The target was a CAP domain-containing protein from Paenibacillus macquariensis.

Target sequence: MNVQIHIGVKWRAYGENIAAGQTTPEEVTRVWMNSPGHRANILDPRFTDIGVGYVAGTATSQYRTYWTQLFIQKP

Starting binder, a nanobody (VHH), numbered sequentially along the chain: QVQLQESGGGLVQAGGSLRLSCAASGRTSGIGIMAWFRQTPGKEREFVAAILWGDDSPLYADSVKGRLTISRGNAKNTVSLQMNVLKPDDTAVYYCAAFRLTPETFRRYWGQGTQVTVSS

Here is the predicted structure of the unmutated complex.
Amino acid sequence: MNVQIHIGVKWRAYGENIAAGQTTPEEVTRVWMNSPGHRANILDPRFTDIGVGYVAGTATSQYRTYWTQLFIQKP
Amino acid sequence: QVQLQESGGGLVQAGGSLRLSCAASGRTSGIGIMAWFRQTPGKEREFVAAILWGDDSPLYADSVKGRLTISRGNAKNTVSLQMNVLKPDDTAVYYCAAFRLTPETFRRYWGQGTQVTVSS
């Protein structure tokens, strides 16, 4: 079994979606699902663990919000 | 926790039709996508169809376009998969999936599956 170490966890496969500026989970989900690459990560059944990160922007940041999804297939 | 219950599977002759249904219960607020996947023995689950919960936009795998239709069911938090012109290759366990999104979590939930068997 090949084990890859990236982002501090062991995995067989991984994916990542990012977005910025969307203010609700519903809005960001729609944007990701309208993008074939992002959509492929969401719909890939190989991923067993899915995390989400959300950060509000600062007064100096380019966007008001930042979103990330992390998709991992564990060994 | 989201619980998903599929129904409507069964045995059907090639060329026939089935309608699958899936009901979500539990913490259903924040469900943004409901979808159908299918699995044959020895293979990974494969995507079949999905519906976006805001505008009911459907999405289909290429292998099922024109034959399968995903839609919101009549009951709250329910989706249906209308399956027409069924082929033996459509034989599989069909799983409902729900994707619940909040600012803090994005979780995918699976149903227990319903068997569809298409005889030649």
């Amino acid at each position: 079994m090949n084990v890859q170490i990236h982002i501090g966890v062991k995995w067989r496969a991984y994916g990542e979606n990012i977005a910025a500026g969307q203010t609700t989970p519903e809005e960001v989900t729609r944007v990701w699902m309208n993008s074939p690459g992002h959509r492929a990560n969401i719909l890939d059944p190989r991923f067993t663990d899915i995390g989400v990160g959300y950060v509000a922007g600062t007064a100096t940041s380019q966007y008001r919000t930042y979103w990330t999804q992390l998709f991992i297939q564990k060994p | 926790q989201v619980q998903l219950q599929e129904s409507g599977g069964g045995l059907v002759q090639a060329g026939g039709s089935l309608r699958l249904s899936c009901a979500a219960s539990g913490r259903t607020s924040g469900i943004g996508i409901m979808a159908w996947f299918r699995q044959t023995p020895g293979k990974e689950r494969e995507f079949v169809a999905a519906i976006l919960w805001g505008d009911d936009s459907p999405l289909y795998a290429d292998s099922v376009k024109g034959r399968l239709t995903i839609s919101r069911g009549n009951a709250k938090n329910t989706v249906s998969l209308q399956m027409n012109v069924l082929k033996p290759d459509d034989t599989a366990v069909y799983y409902c999936a729900a994707f619940r999104l909040t600012p803090e979590t994005f979780r995918r939930y699976w149903g227990q599956g319903t068997q569809v068997t298409v005889s030649s």

All the complexes described here were computer models, and every binding outcome was predicted from them rather than measured.

Round 1 put glutamine in place of Gly32 in the binder's CDR1, where the glycine had no consistent contact with the target. Binding was evaluated for this mutation, which was predicted to help greatly. Gln32 packed against the target's helical residues Pro25 and Thr29. Nearby, the binder's Leu101 gained the target's Val52, while its Pro103 lost Pro25. Glycine has no side chain, so glutamine probably filled unused space beside the helix. This variant became the reference, the design on which further mutations were made.

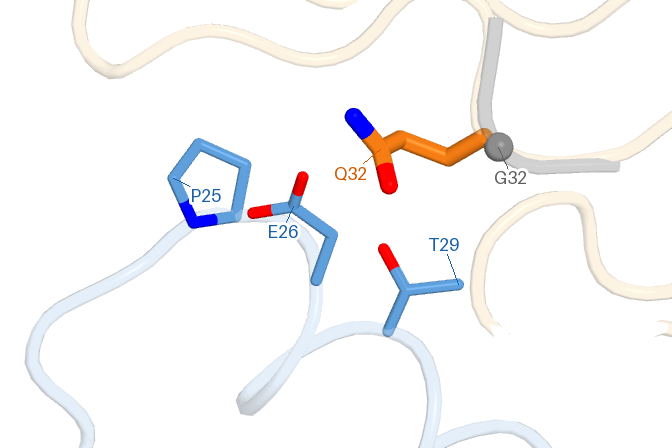
Glutamine in place of binder Gly32 near target Pro25, Glu26 and Thr29, with the old residue in gray, the new in orange and the target's residues in blue. Only one of the repeated predictions is pictured each time, with dashes for its possible hydrogen bonds; the description keeps to bonds found in a majority of the models.

Round 2 tried glutamate in place of Phe99, a CDR3 residue that lay against the target's Ile42. When placed in the reference, it shifted predicted binding very unfavorably. Glu99 still reached Ile42, and the binder's Arg108 gained a hydrogen bond to that residue's backbone. However, the binder's Phe106 lost Ile42, and its framework Glu44 lost the target's Arg46. Holding a carboxylate against a hydrophobic side chain probably cost water contacts that nothing repaid.

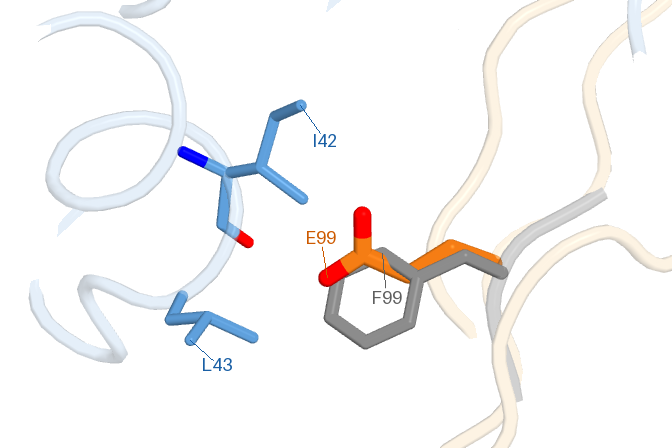
Glutamate in place of binder Phe99, with target Ile42 and Leu43.

Round 3 introduced valine in place of Phe106 in CDR3. The ring had covered a broad patch of the target: Ile42, Ile50, Gly51, Val52, Gln69 and Phe71. In the predictions, the variant looked like a much worse binder than the reference. It could not be placed reliably on the target, so its contacts were unknown. Plausibly the short, branched valine gave up the ring's reach while offering no other kind of interaction in exchange.

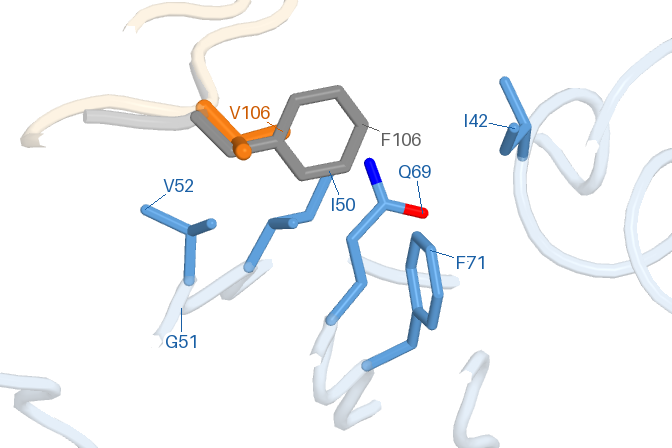
Valine in place of binder Phe106, with target Ile42, Ile50, Gly51, Val52, Gln69 and Phe71.

Round 4 tested aspartate in place of Leu101, which extended from CDR3 to the target's Pro25 and Val52. For this binder, the mutation was predicted to hinder binding. Asp101 kept Pro25 and formed a hydrogen bond to the target's Thr29, but no longer packed on Val52. The binder's Gln32 lost Pro25 and Thr29, and its Pro103 lost the target's Tyr54, although its Phe99 picked up Leu43. The new hydrogen bond apparently did not make up for a charge in a nonpolar site and the disturbed packing around it.

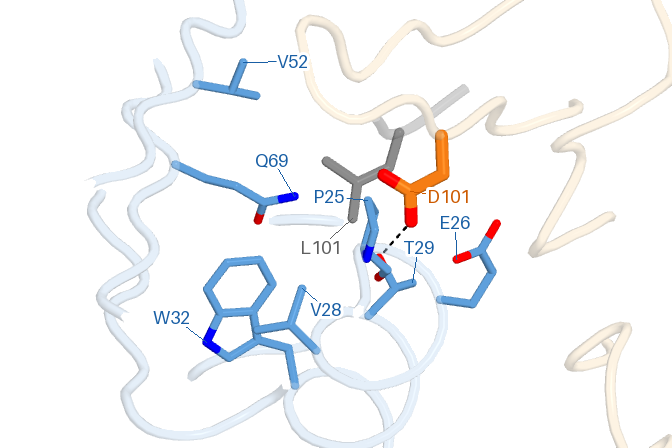
Aspartate in place of binder Leu101, with target residues including Pro25, Thr29 and Val52.

Round 5 put serine in place of Arg108, a CDR3 residue that hydrogen-bonded to the backbone of Phe47 in a target loop. The variant's predicted affinity sank far below that of the reference. Modelling gave no trustworthy arrangement of the complex. Arginine carries its hydrogen-bond donors on a long side chain, and serine was probably too short to reach the loop.

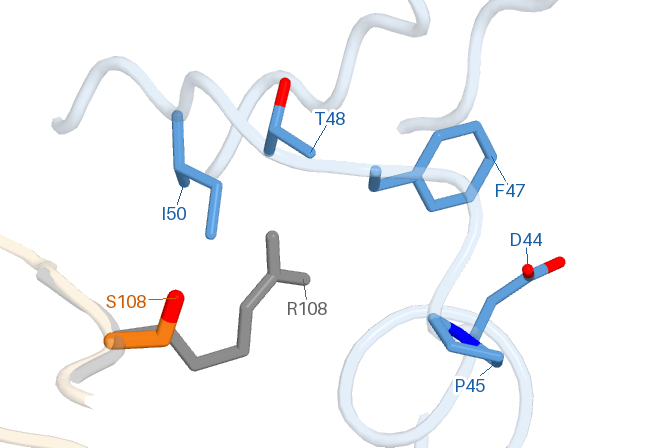
Serine in place of binder Arg108, with target Asp44, Pro45, Phe47, Thr48 and Ile50.

Round 6 tried asparagine in place of the same Arg108, again changing the partner of the target's Phe47 backbone. Binding was evaluated for this mutation, which was computed to hurt severely. Asn108 lay against the target's Ile50 without making the backbone hydrogen bond, and the binder's Glu44 lost the target's Arg46. Serine and asparagine can both donate hydrogen bonds, so polarity alone seemed insufficient. Arginine's length, and perhaps its charge, were the likely requirements.

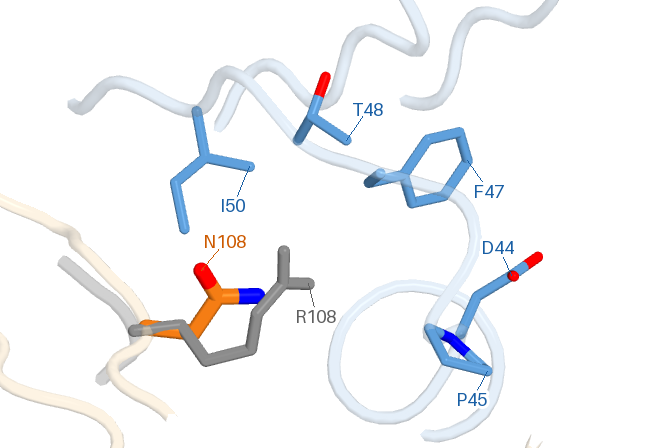
Asparagine in place of binder Arg108, with target Asp44, Pro45, Phe47, Thr48 and Ile50.

Round 7 introduced tyrosine in place of Thr102, a CDR3 residue that only grazed the target's Pro25, Val52 and Trp67. Placed in the reference, it moved predicted binding sharply in the unfavorable direction. Tyr102 merely brushed Pro25, while the binder's Leu101 lost Val52 and its Phe106 lost Ile42. The ring found no useful surface and may have displaced the loop. A residue with little contact of its own can still matter by positioning its neighbors.

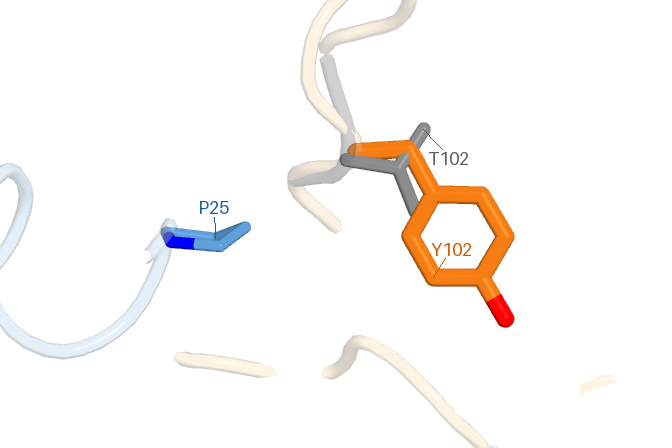
Tyrosine in place of binder Thr102, with target Pro25.

Round 8 tested leucine in place of the binder's Phe99, whose ring rested on the target's Ile42. The modelled variant looked like a worse binder than the reference. Leu99 scarcely reached Ile42, and the binder's Phe106 lost it too, although Arg108 gained packing and a backbone hydrogen bond at the target's Pro45. Leucine's predicted penalty was milder than glutamate's, suggesting that nonpolar character helped here but that the size and shape of a ring also counted.

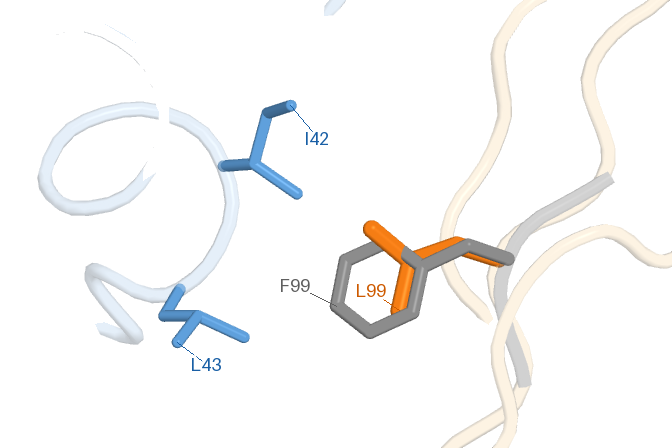
Leucine in place of binder Phe99, with target Ile42 and Leu43.

Round 9 put valine in place of Ile33 in CDR1, which packed on Thr29 and Met33 of the target's helix. For this binder, the mutation was predicted to be essentially binding-neutral. Val33 kept Met33 and lost Thr29, while the binder's Phe99 gained the target's Leu43. Valine is isoleucine shortened by a carbon, and it probably preserved the more useful part of the contact. The reference kept Ile33.

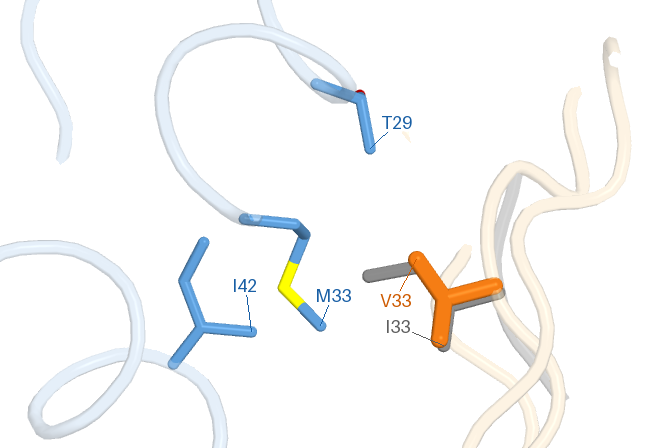
Valine in place of binder Ile33, with target Thr29, Met33 and Ile42.

Round 10 combined isoleucine in place of Leu52 in CDR2 with tyrosine in place of Glu104 in CDR3. The leucine had packed on the target's Arg30 and Met33, whereas the glutamate only skimmed Val52. The variant's computed affinity fell well below that of the reference. Ile52 retained only Met33, and Tyr104 stayed marginal to Val52. The binder's Leu101 also lost Val52, and its Phe106 lost the target's Gln69. Altered branching against the helix or a bulky ring shifting CDR3 could have been responsible, but neither mutation was tested alone.

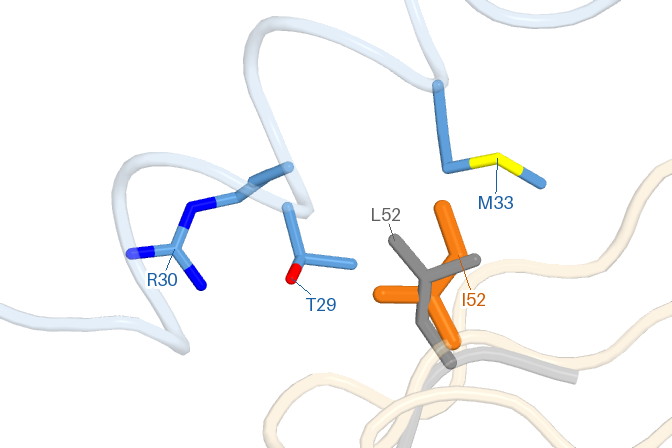
Isoleucine in place of binder Leu52, with target Thr29, Arg30 and Met33.

Round 11 tried tyrosine in place of Arg107, a CDR3 residue in glancing contact with the target's Ile50. Binding was evaluated for this mutation, which was predicted to hurt. Tyr107 engaged Ile50 no more closely, and the binder's Phe106 lost the target's Ile42. An indirect effect on the loop was possible, but the contacts explained little.

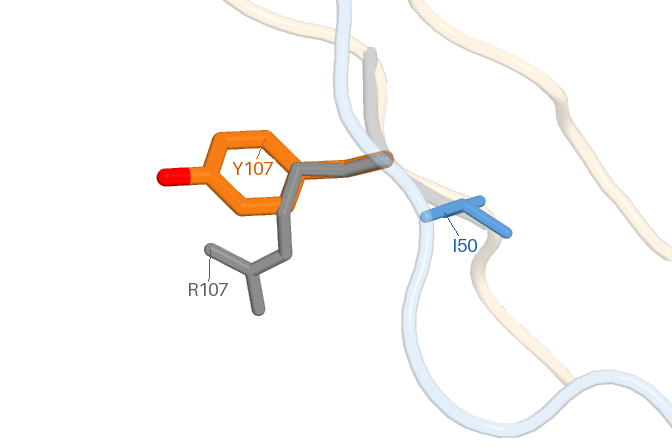
Tyrosine in place of binder Arg107, with target Ile50.

Round 12 paired tyrosine in place of the binder's Phe99 with serine in place of its Phe106. Both rings had touched the target's Ile42, and Phe106 also covered Ile50, Gly51, Val52, Gln69 and Phe71. Placed together in the reference, the mutations shifted predicted binding favorably. Tyr99 kept a ring on Ile42, while Ser106 packed against Gly51 and Val52 and hydrogen-bonded to Gln69. A large side chain at 106 was therefore not indispensable, at least alongside Tyr99. Serine's hydroxyl may have supplied what valine could not, though neither mutation could be credited separately. Both were carried into the new reference.

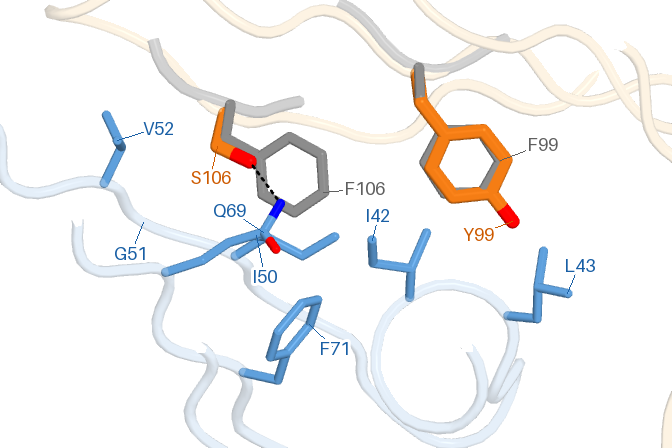
Tyrosine in place of binder Phe99 and serine in place of Phe106, with target residues including Ile42, Gly51, Val52 and Gln69.

Round 13 introduced tyrosine in place of Pro103, which sat in CDR3 against the target's Tyr54 and Trp67. By prediction, the variant looked like a better binder than the reference. Tyr103 kept those aromatic partners, added packing on the target's Thr23 and Pro25, and hydrogen-bonded to the Thr23 backbone. The likely advantage was a longer side chain that could lie along the aromatic surface and deliver a donor beyond it, which proline cannot do. Tyr103 joined the reference.

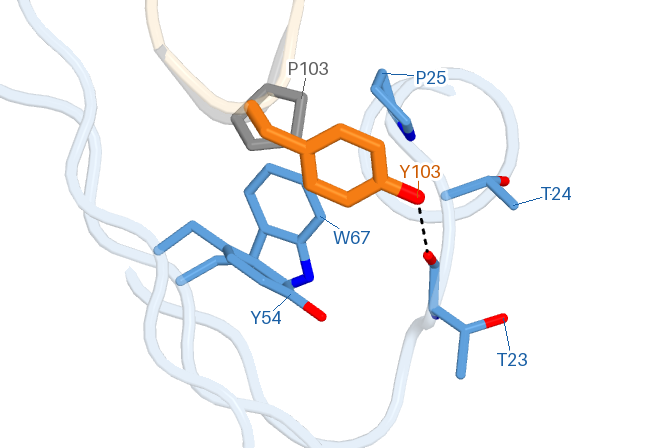
Tyrosine in place of binder Pro103, with target Thr23, Thr24, Pro25, Tyr54 and Trp67.

Round 14 tested phenylalanine in place of the binder's Leu101 together with asparagine in place of its Thr102. The leucine had packed on the target's Pro25 and Val52, and the threonine lightly touched those residues and Trp67. For this binder, the pair was expected to hinder binding. Phe101 kept leucine's partners and added the target's Val28, Trp32 and Trp67, while Asn102 stayed peripheral. However, the binder's Tyr103 lost its packing on Thr23, and its Ser106 lost Gly51. The larger ring may have crowded the loop, or the loop may have depended on threonine. Either way, broader contact at one position did not ensure a better prediction.

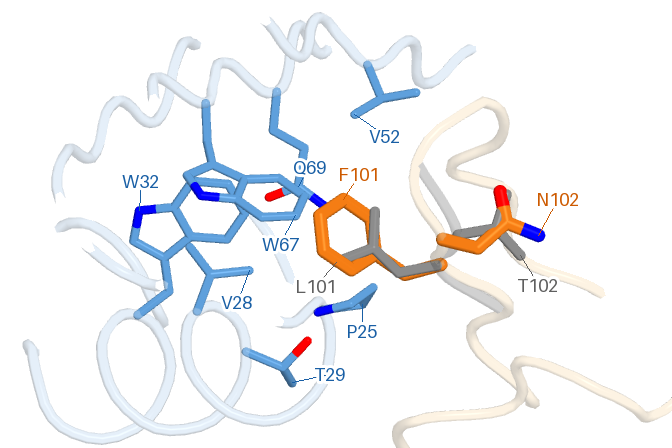
Phenylalanine in place of binder Leu101 and asparagine in place of Thr102, with target residues including Pro25, Val28, Trp32, Val52 and Trp67.

Round 15 put arginine in place of the binder's Tyr103 and leucine in place of its Glu104. The tyrosine had hydrogen-bonded to the target's Thr23 backbone and packed on Thr23, Pro25, Tyr54 and Trp67, while the glutamate just brushed Val52. The variant's predicted affinity stayed about level with the reference. Arg103 preserved the hydrogen bond and the contacts with Tyr54 and Trp67, but not the packing on Thr23 and Pro25. Leu104 remained marginal, and the binder's Asp55 gained a salt bridge with the target's Arg30. Arginine's flat, hydrogen-bonding tip probably did much of tyrosine's job, although offsetting effects could not be excluded. The reference was unchanged.

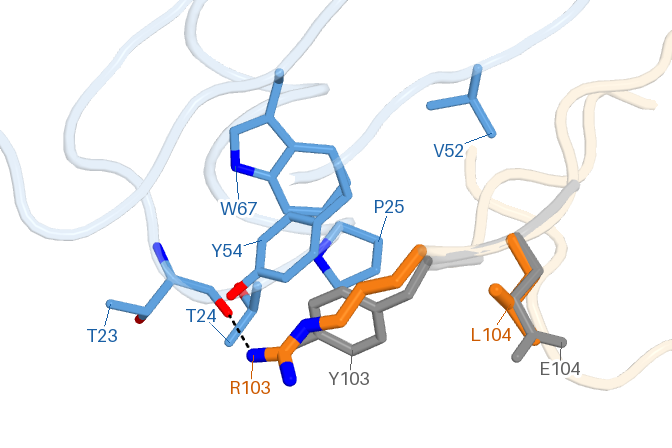
Arginine in place of binder Tyr103 and leucine in place of Glu104, with target residues including Thr23, Val52, Tyr54 and Trp67.

Round 16 tried lysine in place of the binder's Tyr99, which packed on the target's Ile42. Binding was evaluated for this mutation, which was predicted to hurt. Lys99 still touched Ile42 and added packing and a salt bridge with the target's Asp49. The binder's Ser106 also hydrogen-bonded to Asp49, and its Arg108 gained packing and a backbone hydrogen bond at the target's Pro45. These additions did not explain the decline. As with glutamate and leucine, losing the aromatic ring was the likeliest cause.

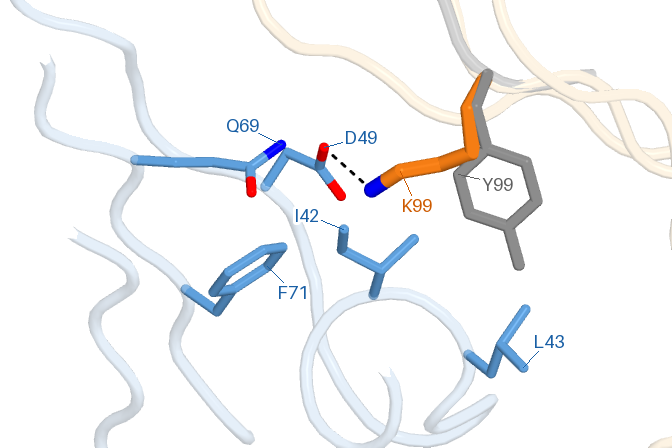
Lysine in place of binder Tyr99, with target residues including Ile42, Leu43 and Asp49.

The best design overall was the reference from round 13. It carried glutamine in place of Gly32, tyrosine in place of Phe99, tyrosine in place of Pro103 and serine in place of Phe106. It was predicted to bind far better than the starting nanobody, and its interface was modelled with confidence.

Final sequence: QVQLQESGGGLVQAGGSLRLSCAASGRTSGIQIMAWFRQTPGKEREFVAAILWGDDSPLYADSVKGRLTISRGNAKNTVSLQMNVLKPDDTAVYYCAAYRLTYETSRRYWGQGTQVTVSS

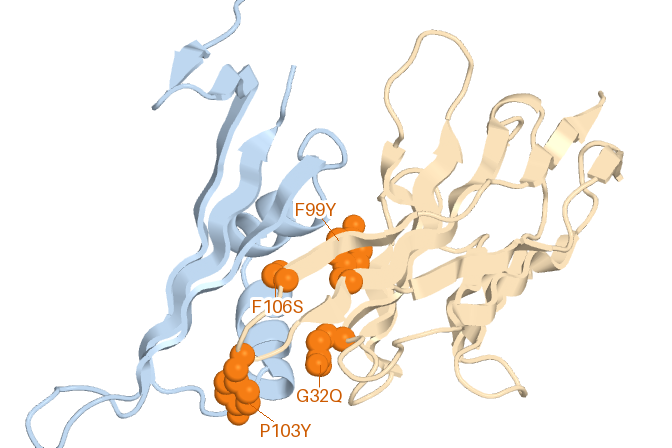
The whole final complex, with the target in pale blue, the binder in pale orange and the side chains that differ from the start as orange spheres.

Along the target's helix from Pro25 to Met33, the predictions favored covering the surface with glutamine at binder position 32 and aliphatic residues nearby: isoleucine or valine at 33, leucine at 52, and leucine at 101, which also reached Val52. Against the target's Ile42 they favored an aromatic ring at 99. At 103 they favored a long side chain with a flat hydrogen-bond donor, able to rest on the target's Tyr54 and Trp67 and reach the Thr23 backbone. Tyrosine did this, as did arginine alongside Leu104. At 106 they favored serine bonded to the target's Gln69, in combination with Tyr99, and at 108 arginine reaching the loop backbone at Asp44 and Phe47. The binder's Phe37, Glu44, Arg45, Phe47, Leu59 and Trp110 completed the interface against the target's Arg39, Leu43, Pro45 and Arg46, but were never varied.

The predictions disfavored nonaromatic residues at binder position 99, aspartate at 101, valine at 106 and short polar residues at 108. They also disfavored tyrosine at the peripheral positions 102 and 107, and the pairs Ile52 with Tyr104 and Phe101 with Asn102. Overall, they favored adding contacts where the surrounding packing was preserved, since a new hydrogen bond, salt bridge or ring was not enough by itself.